Design review of a minibinder for a Myxococcales CaiB/BaiF family protein

The target is a CaiB/BaiF family protein from a Myxococcales bacterium, and the sequence used here may be a single domain of it.

Target sequence: MDARTFERELSRLRERAGAARGTPECFESTGCQNCSRCLFCTDCRDSHGCTYAVACVGCTFLTHARGCTACHKGTHLVDCTRCVDSRYLEACTDCADCTYCFGCVGLVGKEFHLLNQPYDRKTWFRLVAALRAERG

Starting binder: SERRLRRIERRALRKLRRQGFDVDNPRFRERLRRLRRFMRPLIEEGAYTYEVYEEAVIILAERFEREQREKQ

Predicted complex (target, then binder):
Amino acid sequence: MDARTFERELSRLRERAGAARGTPECFESTGCQNCSRCLFCTDCRDSHGCTYAVACVGCTFLTHARGCTACHKGTHLVDCTRCVDSRYLEACTDCADCTYCFGCVGLVGKEFHLLNQPYDRKTWFRLVAALRAERG
Amino acid sequence: SERRLRRIERRALRKLRRQGFDVDNPRFRERLRRLRRFMRPLIEEGAYTYEVYEEAVIILAERFEREQREKQ
Repeated sequence: MDARTFERELSRLRERAGAARGTPECFESTGCQNCSRCLFCTDCRDSHGCTYAVACVGCTFLTHARGCTACHKGTHLVDCTRCVDSRYLEACTDCADCTYCFGCVGLVGKEFHLLNQPYDRKTWFRLVAALRAERG
Repeated sequence: SERRLRRIERRALRKLRRQGFDVDNPRFRERLRRLRRFMRPLIEEGAYTYEVYEEAVIILAERFEREQREKQ
């Protein structure tokens, strides 16, 4: 086999795999590119194992996510970047094992933080509700 | 296992029925079968959990109800 034949066949295999991965490996998803094992996702890219994710890029194993980048293993994430094993985060970056955090950066194992400061549950929900109303 | 998957499914359908979702609609049931067929091997290989399956059933019902309202 010469190099030209090799390159042609390799290109054909790549195209076939890409087409199969983009559509048959996702359930009821639209506008997704290079995604696999996703369910009910819209406009995601390079994402795998996500459910009900919208406009996520480079994410894995998220459920209920929107606008996230490079996030892995989490649920109810909005506009997060590089967050892992977290839930109920919005506008967070580089957080891990966090729950109910808003606008936080670099936290590990924290709950009810806003701009990296701790709050009690009632106050946190009140402040976040006000911020969400202004932002959206 | 198939037995645990169906138990979780039945639990989700009971909750949805109490909330007024038309979970006995044949078209919904067909999509539910497709969802189950899609997710079963993924759960068996560890890519998804049973809790995510329960959530997926709920989402499917919500999508079905929304689609029915938009047709009317």

The site is made of target loops: E25 to E28, R37 to F40, H48 to Y52, and F61, T63 and H64. The binder meets them with its second and third helices and the loop between. Every structure and every statement about binding here comes from computational prediction, with nothing measured. Each candidate is made from, and compared with, the best design so far, called the incumbent.

If we introduce F to E at position 38 and Y to F at position 48, what we see is far looser predicted binding. In the incumbent, binder F38 lies against target E25, C26, F27, R37 and L39, while binder Y48 hydrogen-bonds to the backbone of target R37, G49 and C50. The candidate has no reliable modelled placement. Putting an acid beside E25 and removing a hydroxyl could both hurt, but their effects cannot be separated.

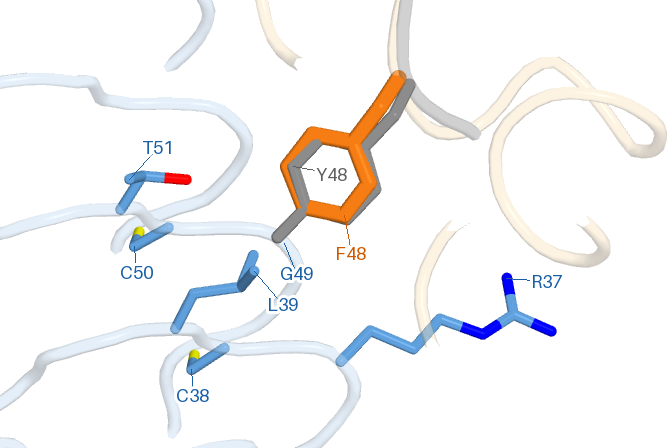
Y to F at position 48, overlaid on the earlier pose near target R37, L39, G49 and C50, with the old side chain gray, the new one orange and target residues blue. The close-ups each come from a single predicted structure, whose polar contacts are dashed; the description keeps to bonds found in a majority of the models.

R to Y at position 63: a far worse binder, by prediction. On the third helix, binder R63 forms a salt bridge with target E28 and rests on F40. The tyrosine gives up that bridge, touches target F40 and Y52, and hydrogen-bonds to the F40 backbone. These contacts look reasonable and do not explain so large a drop.

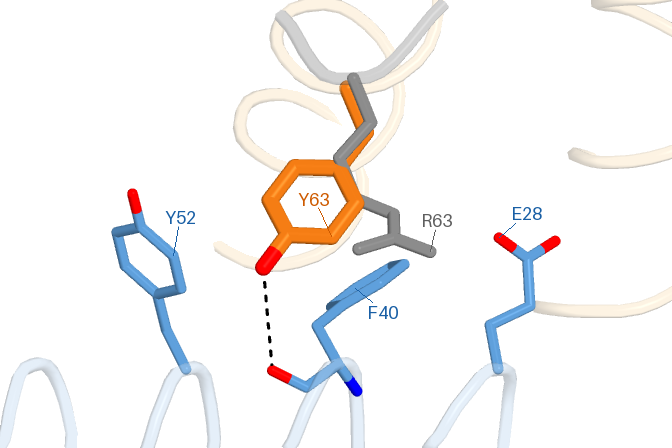
R to Y at position 63, with target E28, F40 and Y52.

Probably, R to K at position 31 leaves the binder holding the target less tightly. This second-helix residue pairs with target E28 either way, although binder I59 loses touch with target Y52. Charge alone seems insufficient, and arginine's longer reach and broader hydrogen-bonding group may matter.

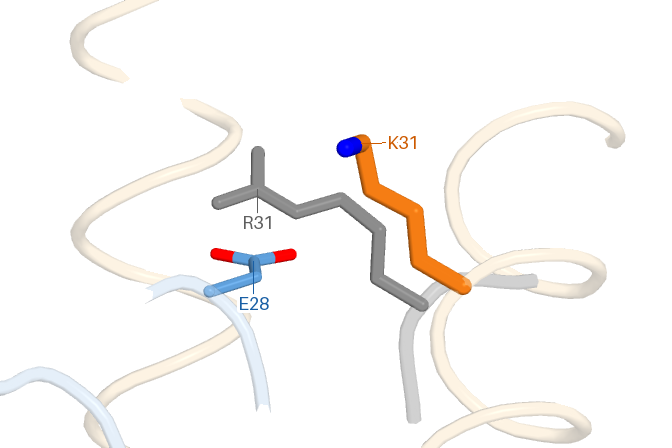
R to K at position 31, with target E28.

With R to Q at position 31, the binder may well bind far less avidly. Glutamine is polar but neutral, so it cannot replace the salt bridge to target E28, and the complex no longer has a dependable predicted arrangement. The positive charge appears important for anchoring this helix.

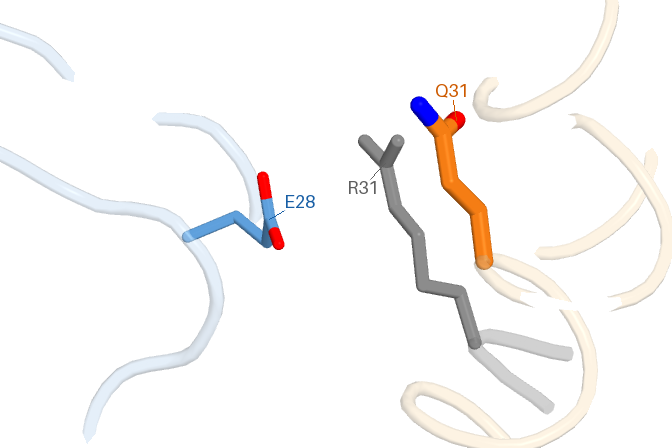
R to Q at position 31, with target E28.

If we introduce E to Y at position 55, predicted binding stays about steady. Binder E55, on the third helix, touches and hydrogen-bonds to target H64. Tyrosine does the same and also reaches target T51 and T63, with no evident benefit. The starting design remains the incumbent.

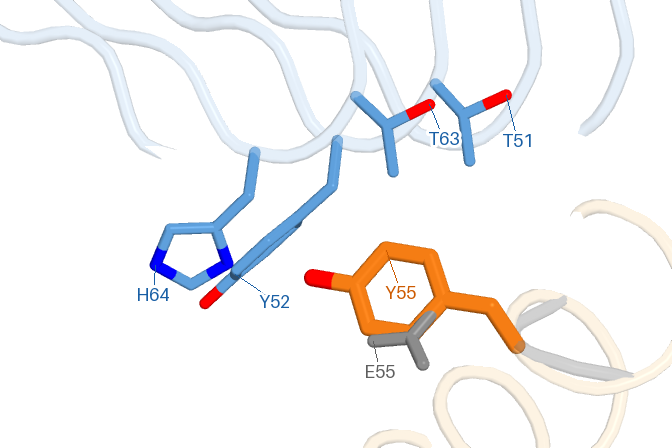
E to Y at position 55, with target T51, Y52, T63 and H64.

R to I at position 63 with E to D at position 65: a better binder, as modelled. Binder I63 gives up the bridge to target E28 and sits against F40 and Y52, while position 65 has no lasting target contact in either form. Elsewhere, binder L35 reaches target F40 and binder R66 hydrogen-bonds to target Y52, though binder F38 and Y48 lose touch with target R37 and L39, respectively. A compact hydrophobic side chain may suit this aromatic patch better than the bulky tyrosine did, but neither substitution is tested alone. Both are carried forward in the new incumbent.

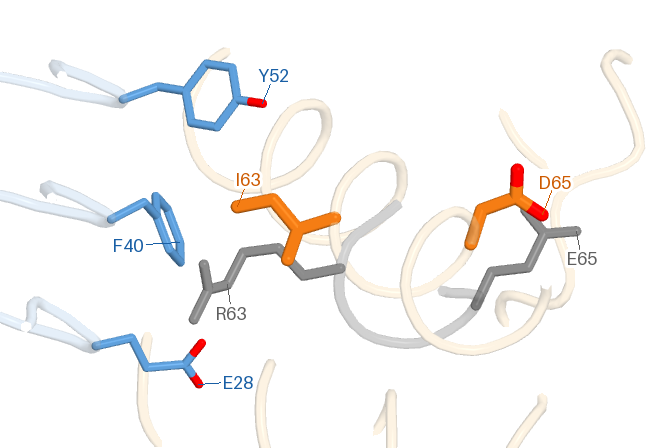
R to I at position 63 and E to D at position 65, with target E28, F40 and Y52.

Probably, Y to R at position 48 leaves the binder gripping the target more tightly. In the incumbent, this loop tyrosine hydrogen-bonds to the backbone of target R37 and G49 and lies against G49 and F61. Arginine keeps the R37 backbone bond and the G49 contact and adds a hydrogen bond to target T51, while binder A47 comes to touch target R37. A flexible side chain with several donors plausibly suits these exposed polar groups. This candidate becomes the incumbent.

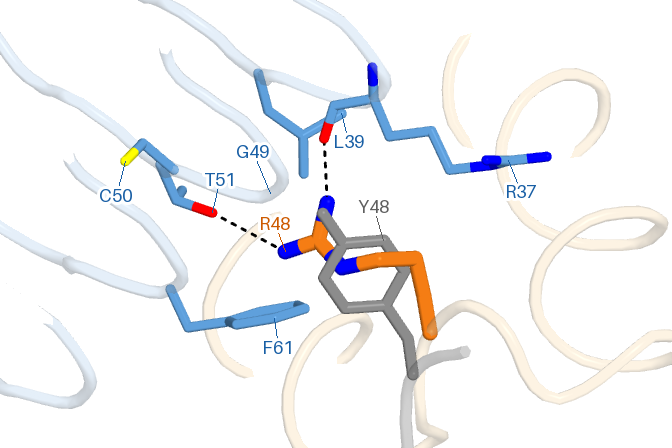
Y to R at position 48, with target R37, G49, T51 and F61.

With R to E at position 31, the binder may well bind far less avidly. The salt bridge gives way to an acid close to target E28. Repulsion between like charges is the likely cause, consistent with the earlier result for glutamine.

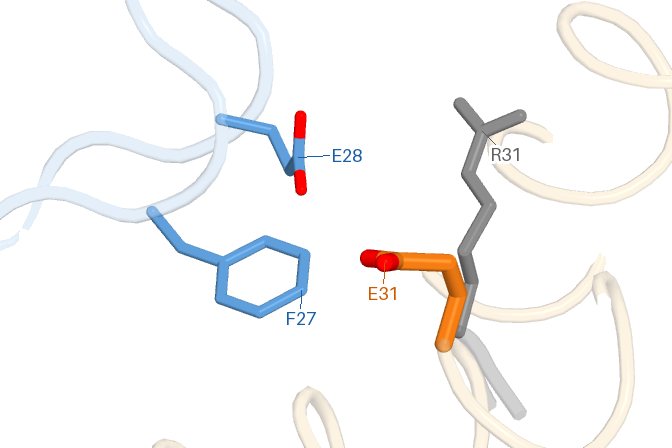
R to E at position 31, with target F27 and E28.

If we introduce I to V at position 59, the model shows looser binding. Binder I59, on the third helix, spans target F40, Y52 and H64. Valine, one carbon smaller, keeps the first two but misses H64, and binder A47 slips away from target R37. Isoleucine's extra length seems useful for filling the space between these rings.

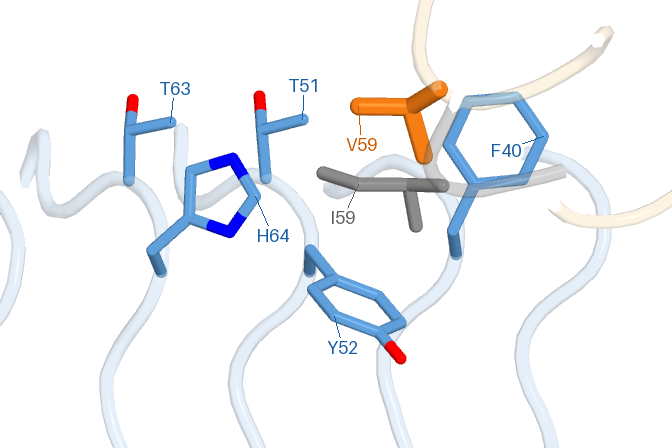
I to V at position 59, with target F40, Y52 and H64.

R to S at position 31 with E to A at position 45: a far worse binder in the prediction. Serine only grazes target F27 and E28, and alanine loses the salt bridge that binder E45 makes from the second helix to target R37. Binder R34 now pairs with target E28, without rescuing the design. Other changes at position 31 are costly enough that this says little about E45 alone.

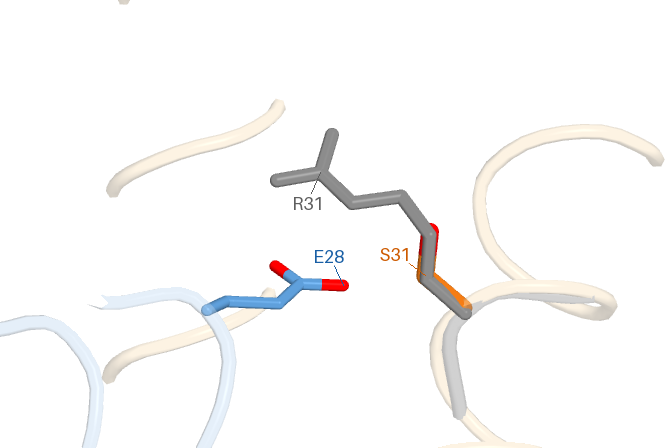
R to S at position 31, with the earlier binder overlaid on the new pose beside target E28.

Probably, R to K at position 31 with A to I at position 56 leaves the binder attached less tightly. Lysine keeps the bridge to target E28, which binder R34 also joins. On the third helix, isoleucine rests against target L39 and F40, which alanine only brushes. However, binder R48 loses its bond to target T51, and binder I59 leaves target Y52. Lysine is already unfavorable alone, so the isoleucine's own effect remains uncertain.

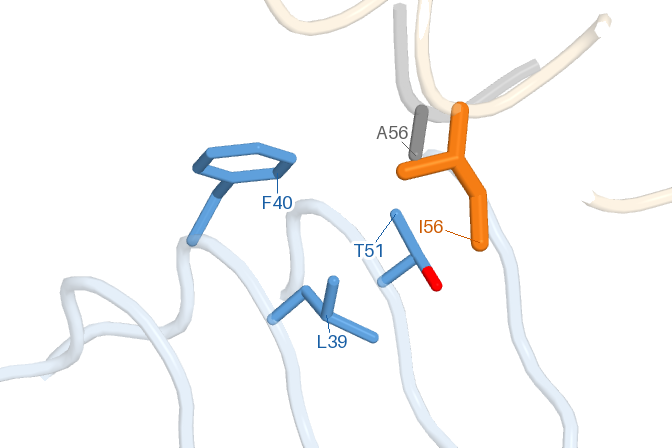
A to I at position 56, with target L39, F40 and T51.

With L to K at position 42, the binder may well bind much as before. Like leucine, this second-helix lysine lies along target R37, and it adds a salt bridge to target E25. Among other shifts, binder E45 loses its bridge to target R37 and binder R48 its bond to target T51. Gains and losses seem to cancel, and the substitution is not kept.

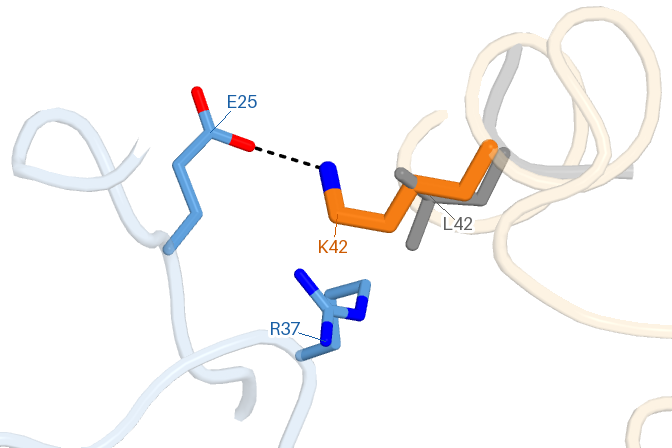
L to K at position 42, with target E25 and R37.

If we introduce A to E at position 56, we can expect looser binding. Where alanine scarcely meets target L39 and F40, glutamate presses on L39 and T51 and hydrogen-bonds to T51, while binder A47 loses target R37. The cost of placing a charge beside a hydrophobic patch may outweigh the new bond.

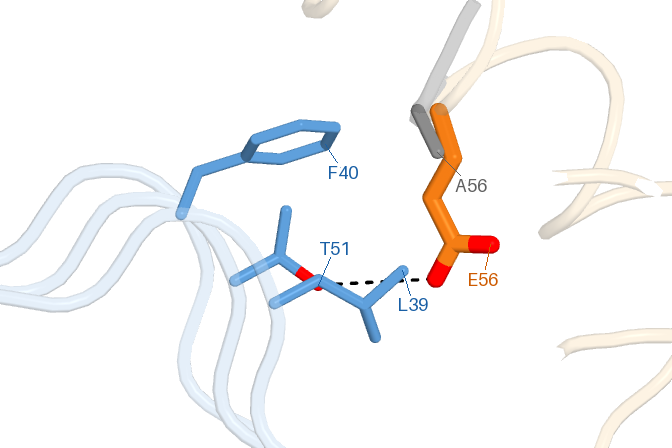
A to E at position 56, with target L39, F40 and T51.

A to D at position 47: a better binder, according to the model. The loop alanine merely touches target R37, whereas aspartate forms a salt bridge with it, hydrogen-bonds to target H48 and contacts F61. Binder F38 regains target R37, binder R48 reaches target F61 and binder E55 bonds to target H64 again, although binder I63 loses target Y52. A short acid seems well matched to the neighboring arginine and histidine. This candidate becomes the incumbent.

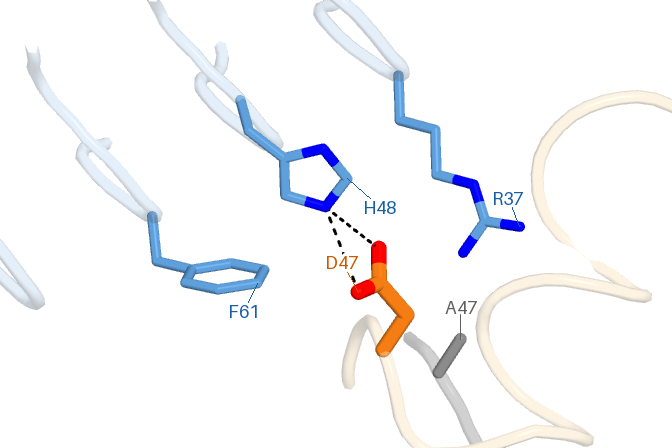
A to D at position 47, with target R37, H48 and F61.

Probably, V to Q at position 52 leaves the binder binding about as tightly. Binder V52, on the third helix, only skims target T51 and T63, and glutamine makes no persistent contact. Binder I63 recovers target Y52, while binder R48 loses target F61 and binder E55 its bond to target H64. The position appears peripheral, and the incumbent stands.

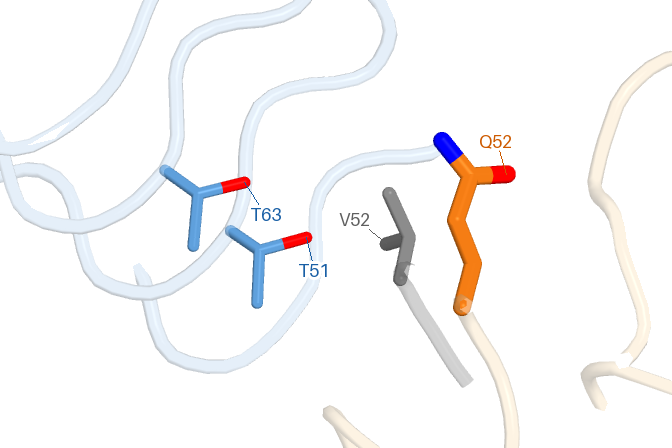
V to Q at position 52, with target T51 and T63.

With K to R at position 15 and V to Q at position 52, the binder may well bind much as it did. Position 15, on the first helix, has no regular target contact in either form, and the glutamine again finds none. Binder I63 and R66 pick up target Y52, while binder F38 loses target R37 and binder D47 and R48 lose target F61. Neither substitution is kept.

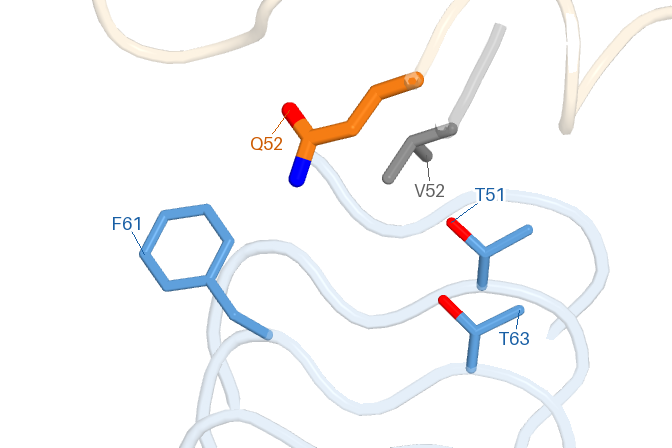
V to Q at position 52, with target T51, F61 and T63.

The best design overall carries A to D at position 47, Y to R at position 48, R to I at position 63 and E to D at position 65. It is predicted to bind far better than the start, with a confidently modelled interface.

Final binder: SERRLRRIERRALRKLRRQGFDVDNPRFRERLRRLRRFMRPLIEEGDRTYEVYEEAVIILAEIFDREQREKQ

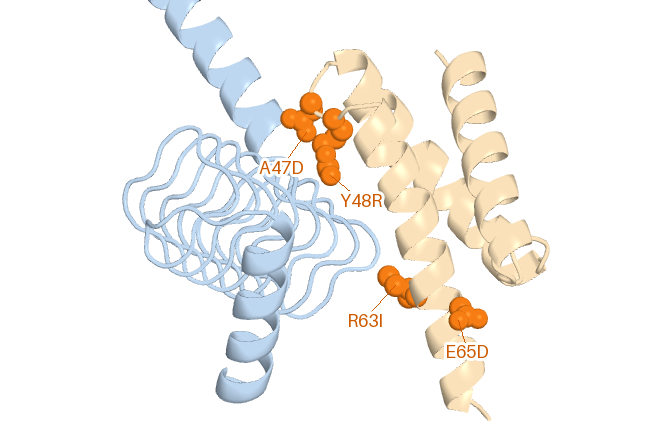
The whole final complex, with the target pale blue, the binder pale orange and side chains that differ from the start as orange spheres.

For this target, the predictions favor charge pairing around a hydrophobic center. Binder position 31 needs arginine facing target E28, since lysine is modelled as weaker and neutral or acidic replacements as far weaker. In the binder's loop, aspartate at 47 suits target R37 and H48, and arginine at 48 suits target T51 and the nearby backbone. Binder I59, L60 and I63 cover target F40, while binder L35, F38 and M39 cover the patch around target F27 and L39, though of these only position 59 has its preferred residue supported by a single substitution that fares worse and by a lost hydrophobic-side-chain contact. The models argue against valine at binder position 59, tyrosine at 63, glutamate at 56, and glutamate at 38 combined with phenylalanine at 48. Binder positions 15, 42, 52 and 55 tolerate the changes tried, and added contacts alone do not ensure better predicted binding.